The target was a bacterial cytoplasmic protein, or possibly one domain of it. Its binding site lay mostly on β-strands and comprised K65, L68, G71 to E77, R84 and Q89, together with the loop residues N70, P87 and K88.

Target sequence: MFVNWALAQVTASEDPLIIEPTHYKVRFENDRVRVLEGFDAPGEKIAMHGHPDTLMVVLSPFKRKLTLGNGRIIETESKPGDVRWMPKQSHAGENIGDTETRALFIEFKQPAR

Starting nanobody (VHH) binder: QVQLVESGGGLVQPGGSLRLSCAASGFLSRFASINWVRQPPGKGLEWVSGIKLFEIIKVYADSVEGRFTIIRDNDKKMVYLQMTSLKTEDTAVYYCAKDDSGNQYSDDNGLDHEGQGTQVTVSS

Predicted starting complex, target first:
């Protein structure tokens, strides 16, 4: 809950494009999916943000530390071509490696019917 | 078809260290993770840490982050929990459990365990 309150009926956006606009770029979008490219340099931190159900595809070698909304801490090392399912969640992130993070986030817009 | 056996518990003083072992036998899928869960005296199960076996992904409860390290040795089919800076609150029976869901970055873990567990007692 953080931006606008005329918006007592509106929740604050957790969209990574709004919260971290310099670290995400839209690569594709239609009525079913949005594909973001996410990137940051070694040592950079990404503020807490939300993702819907997402399939992540890794484009670069990287090491990351994530802090989930429930407090769990995830440490990962990744290589290009890795594919990971991310159920709907919020997390903050940090590049703890010595290479740039680059990944695609295939976000699903609604449960399929 | 997977059997998991815990060992390495014991009595230690606060601030001490222990290394727990989880020996796995049988088939494990490429999506499998091994998790440590614990049951403090008179309380329910509490998830502690997890590791994917065929990816480099480790997950920790915030209460143990920085003090516990989860480690795997796939050649020996072992997962370890290296515990340091132990507190009396860490007293529990520790179990390892398999999760084959394939979910990553999930905050929802099954707590199915089948072993006898290993007792860790942290007391002055």
């Amino acid at each position: 809950m953080f931006v606008n309150w005329a918006l007592a009926q509106v929740t604050a956006s957790e969209d990574p494009l709004i919260i971290e606009p310099t670290h995400y770029k839209v690569r594709f979008e239609n009525d079913r999916v949005r594909v973001l490219e996410g990137f940051d340099a070694p040592g950079e931190k990404i503020a807490m943000h939300g993702h819907p159900d997402t399939l992540m595809v890794v484009l670069s070698p990287f090491k990351r530390k994530l802090t989930l909304g429930n407090g769990r801490i995830i440490e990962t090392e990744s290589k290009p071509g890795d594919v990971r399912w991310m159920p709907k969640q919020s997390h903050a992130g940090e590049n703890i490696g010595d290479t740039e993070t680059r990944a695609l986030f295939i976000e699903f817009k609604q449960p399929a019917r | 078809q997977v059997q998991l056996v815990e060992s390495g518990g014991g009595l230690v003083q606060p601030g001490g260290s222990l290394r727990l072992s989880c020996a796995a036998s049988g088939f494990l899928s490429r999506f499998a993770s091994i998790n440590w869960v614990r049951q403090p005296p008179g309380k329910g199960l509490e998830w502690v840490s997890g590791i994917k076996l065929f990816e480099i992904i480790k997950v920790y409860a915030d209460s143990v982050e920085g003090r516990f390290t989860i480690i795997r040795d796939n050649d020996k089919k072992m997962v370890y929990l290296q515990m340091t800076s132990l507190k009396t609150e860490d007293t529990a029976v520790y179990y390892c459990a398999k999760d084959d869901s394939g979910n990553q970055y999930s905050d929802d873990n099954g707590l199915d365990h089948e072993g006898q567990g290993t007792q860790v007692t942290v007391s002055s």

Residues are numbered sequentially along each chain, not by an antibody scheme. All structures and binding outcomes were predicted by computation, and none was measured.

At the start, binder I56, K58 and Y60 paired backbone to backbone with target E77, E75 and I73, while binder E55 and E65 formed salt bridges with target R84 and K65. Each step tested one swap in the binder against the best design so far, termed the reference.

## Step 1: D107Y

D107Y ranked about level with the starting design, which remained the reference. The aspartate had only grazed target N70 and R72, whereas tyrosine lay against target L68 and Q89. The added packing brought no evident benefit.

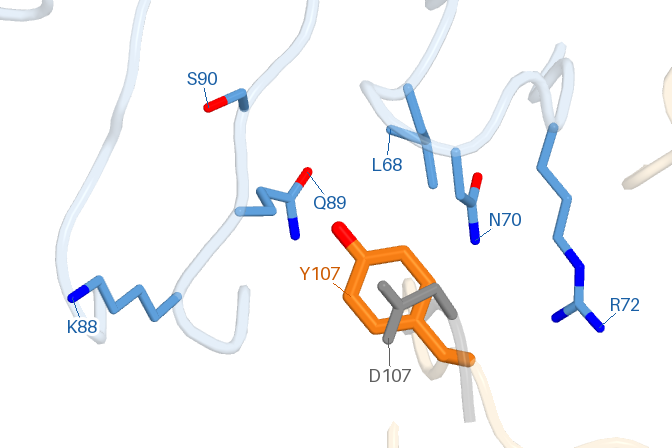
D107Y, with the old side chain in gray, the new one in orange and target residues, including L68, N70, R72 and Q89, in blue. In every panel, a dashed line is a polar contact in that particular model; a bond that most other predictions lack is treated as absent in the text.

## Step 2: S106L

S106L scored above the reference and was carried forward. Both residues hydrogen-bonded to target R72 through their backbone, so the contacts did not explain the gain. Leucine may have offered useful nonpolar surface near target P87.

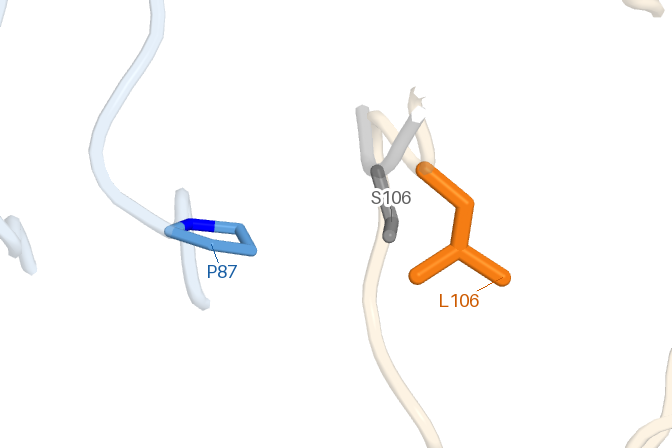
S106L beside target P87.

## Step 3: I57F

I57F ranked far lower and was dropped. Isoleucine had rested against target T76 and R84, but with phenylalanine the complex could not be modelled reliably. A bulky ring amid the paired strand may have disrupted its fit.

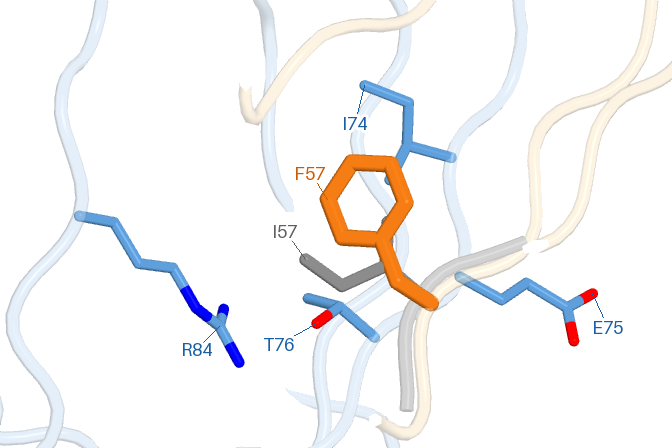
I57F with target I74, E75, T76 and R84.

## Step 4: I56P

I56P was expected to reduce affinity, so isoleucine stayed. Proline preserved both the backbone pairing and the packing with target E77. The contacts thus gave no reason for the loss, although proline's constrained backbone generally suits strands poorly.

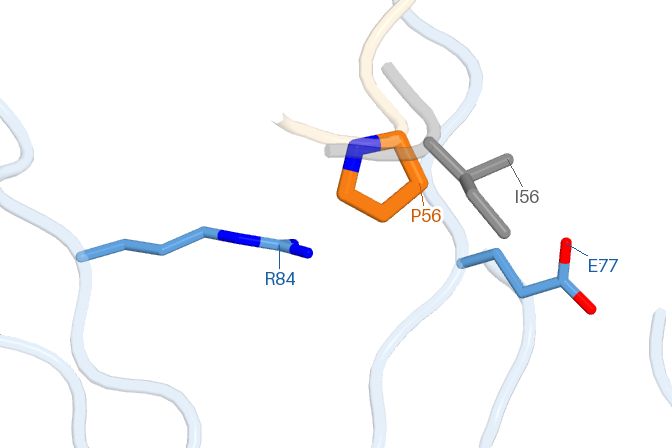
I56P near target E77 and R84.

## Step 5: L106F

L106F scored below the reference and was not kept. The backbone hydrogen bond to target R72 persisted, leaving the cause unclear. A rigid aromatic ring may have fitted less well than leucine's smaller side chain.

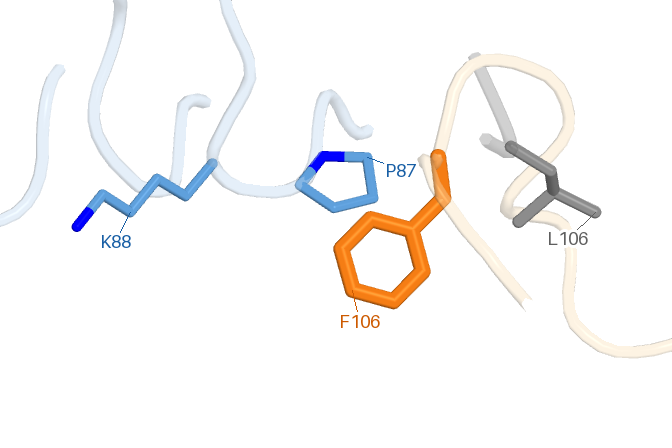
L106F alongside target P87 and K88.

## Step 6: D107F

With D107F the design ranked lower, and the reference stood. Phenylalanine packed against target L68 but gave up the backbone hydrogen bond that aspartate made to target R72 in this reference. Binder D108 also lost its salt bridge to that arginine, suggesting that the polar contacts were worth more than the new packing.

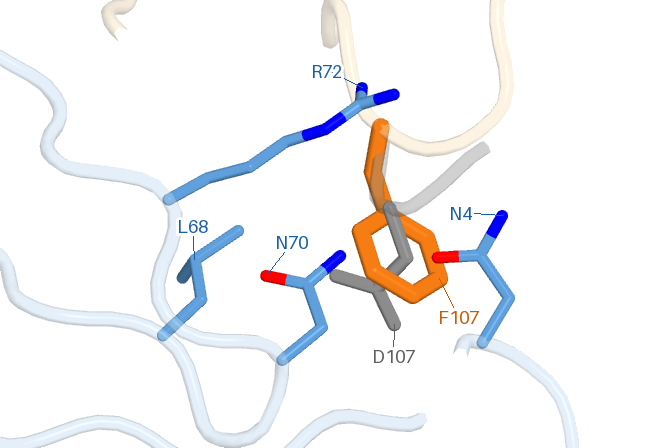
D107F with target N4, L68, N70 and R72.

## Step 7: Q104D

Q104D left predicted affinity essentially unchanged and was not adopted. Glutamine had brushed target R84 and W85, and aspartate made similarly faint contact with target W85, M86 and P87. The new negative charge formed no salt bridge.

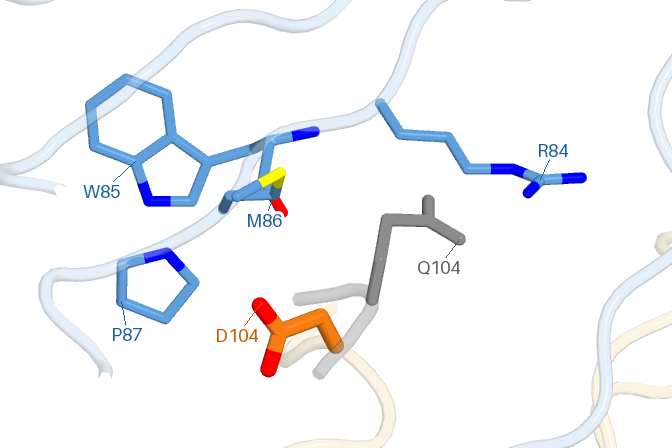
Q104D near target R84, W85, M86 and P87.

## Step 8: D108L

D108L scored below the reference and was discarded. Aspartate had formed a salt bridge with target R72, which leucine scarcely reached. Removing the arginine's charge partner probably accounted for the decline, in line with step 6.

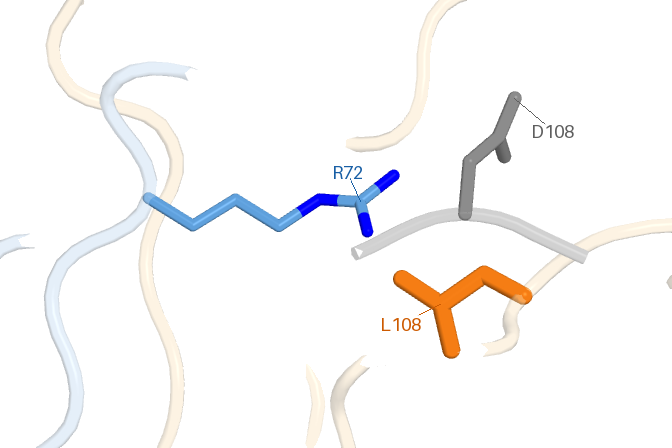
D108L beside target R72.

## Step 9: Y105F

Y105F was expected to enhance affinity and joined S106L in the reference. Tyrosine had packed against target I74 and Q89, whereas phenylalanine made a backbone hydrogen bond to target R72. Because the side chains differ only by a hydroxyl, its removal may have let the binder loop settle differently. In the new pose, binder L106 lay against target L68, P87 and Q89.

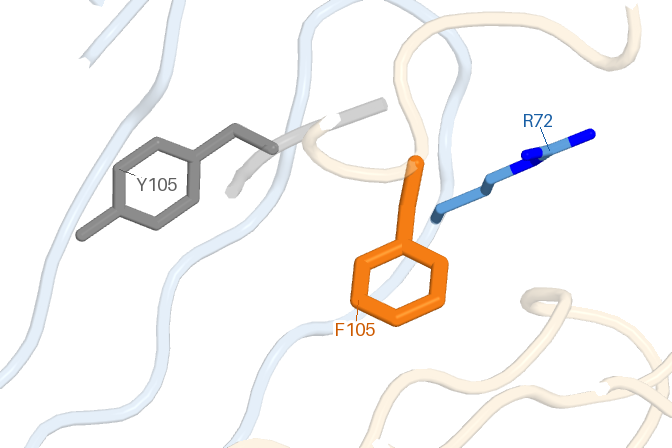
Y105F and target R72, with the old binder superimposed on the new pose.

## Step 10: F105V

F105V scored far below the reference, and phenylalanine was retained. Valine contacted target L68 and I74 but lacked the backbone bond to target R72. The backbone of binder L106 switched from target N70 to R72, and binder Q104 lost its contacts with target W85 and P87. Although binder I57 gained packing against target T76, the small, β-branched valine appeared to support a much less favorable loop arrangement.

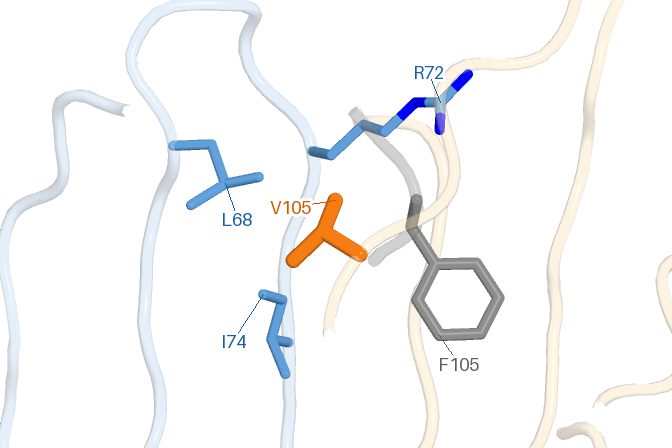
F105V with target L68, R72 and I74.

## Step 11: I56P

I56P, now tested on the updated reference, again ranked lower and was rejected. Contacts with target E77 survived, but the backbone hydrogen bond to target T76 disappeared, as did the bond from binder Q104 to the backbone of target W85. Proline's missing amide hydrogen may have contributed here, while backbone strain could explain both proline results.

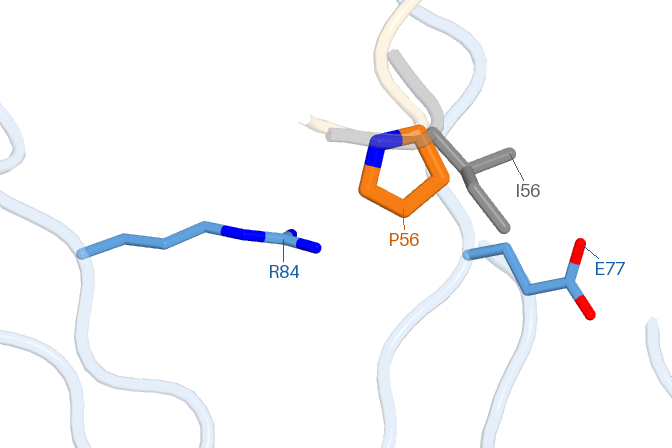
I56P with target E77 and R84.

## Step 12: I56V

I56V scored on a par with the reference, which stayed in place. Valine reproduced isoleucine's contacts with target T76 and E77, consistent with either β-branched residue suiting the strand. The bond between binder Q104 and target W85 was lost here too, so it probably mattered little.

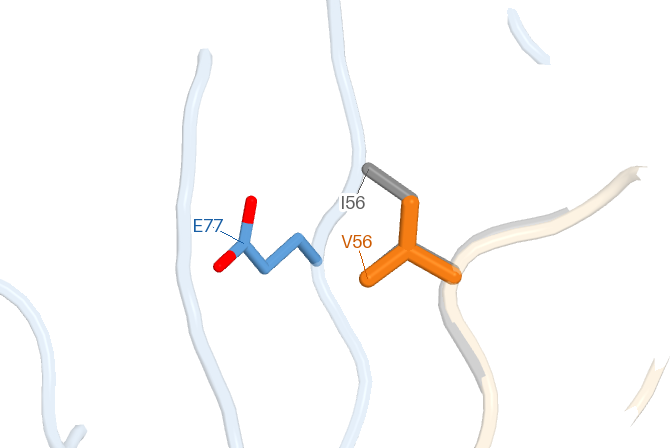
I56V next to target E77.

## Step 13: L106H

L106H was expected to reduce affinity sharply and was set aside. Histidine kept the backbone bond to target N70 and the packing against target P87 and Q89, even adding a hydrogen bond to the latter. However, it no longer packed against target L68, and binder Q104 lost its contacts with target W85 and P87. A polar ring seemed a poor substitute for leucine on this partly hydrophobic patch.

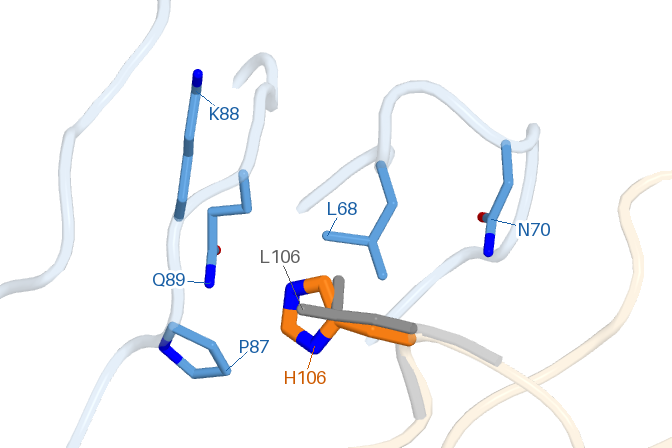
L106H among target L68, N70, P87, K88 and Q89.

## Step 14: L106A

L106A ranked lower, so leucine stayed. Alanine held on to target N70 and P87 but lost the packing against target L68 and Q89, presumably because it was too short. Elsewhere, target T76 gained contact with binder I57 and lost its bond to the backbone of binder I56.

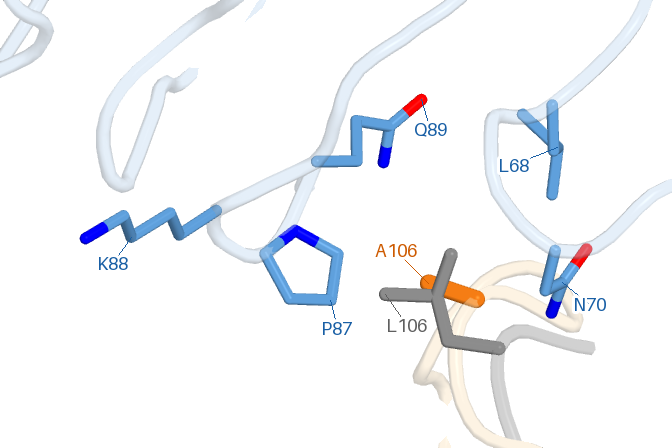
L106A with target L68, N70, P87, K88 and Q89.

## Step 15: D107M

D107M scored below the reference and was not taken forward. Both residues made only marginal contact with target R72, so the cost was probably indirect. Binder L106 lost its backbone bond to target N70, and binder Q104 its contacts with target W85 and P87, pointing to a shifted loop.

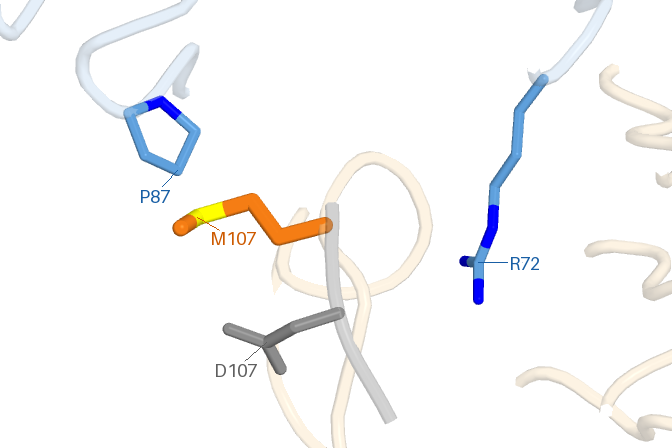
D107M near target R72 and P87.

## Step 16: G102A

G102A ranked higher and became the reference. Glycine had made no consistent contact, and alanine only just reached target P87. Binder F105 gained a backbone hydrogen bond to target N70, while binder Q104 gave up its contacts with target W85 and P87. Being less flexible than glycine, alanine may have steadied a favorable loop shape.

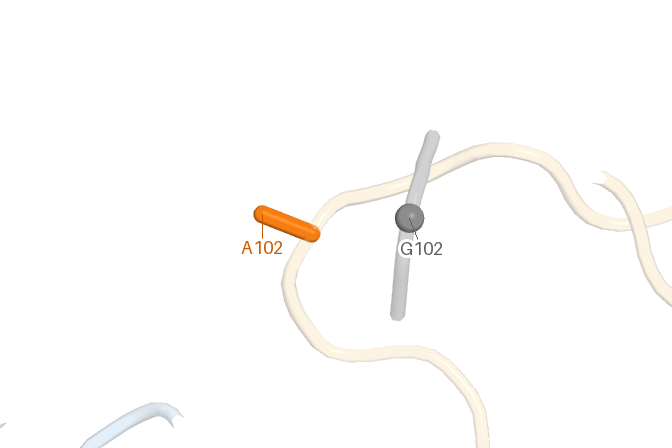
G102A, with the old binder superimposed on the new pose and no target residue near enough to be drawn.

## Final design

The best design overall combined G102A/Y105F/S106L. It ranked far higher than the start, and its interface was predicted with confidence.

Final sequence: QVQLVESGGGLVQPGGSLRLSCAASGFLSRFASINWVRQPPGKGLEWVSGIKLFEIIKVYADSVEGRFTIIRDNDKKMVYLQMTSLKTEDTAVYYCAKDDSANQFLDDNGLDHEGQGTQVTVSS

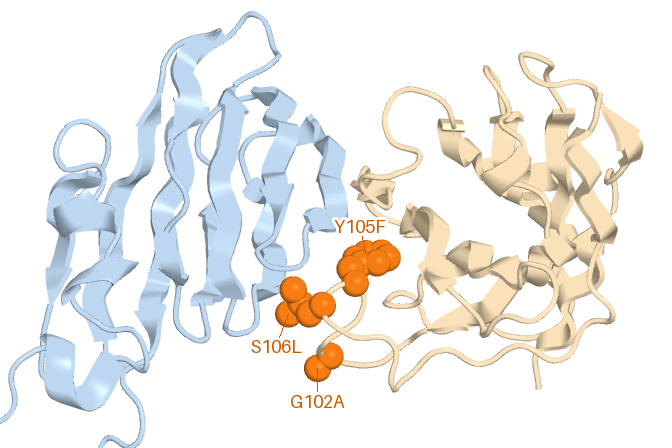
The whole final complex, with the target in pale blue, the binder in pale orange and the G102A/Y105F/S106L side chains as orange spheres.

## What the target wants

The predictions favored a binder that paired its backbone at positions 56, 58 and 60 with the target strand from I73 to E77, flanked by salt bridges from binder E55 and E65. Binder W47 and V59 added packing against target R72 and I74. Position 56 accepted isoleucine or valine, and position 57 strongly preferred isoleucine to phenylalanine.

In the binder's long loop, the models favored alanine over glycine at 102, an aromatic ring without a hydroxyl at 105, and an acidic residue at 108 to pair with target R72. Position 106 did best with leucine, a medium-sized aliphatic side chain that spanned target L68, P87 and Q89. Position 104 accepted glutamine or aspartate, and nothing tried at 107 improved on aspartate, although tyrosine was tolerated in the starting design.

The predictions argued against proline at 56, phenylalanine at 57, valine at 105, small or aromatic residues at 106, phenylalanine or methionine at 107, and leucine in place of the charge at 108.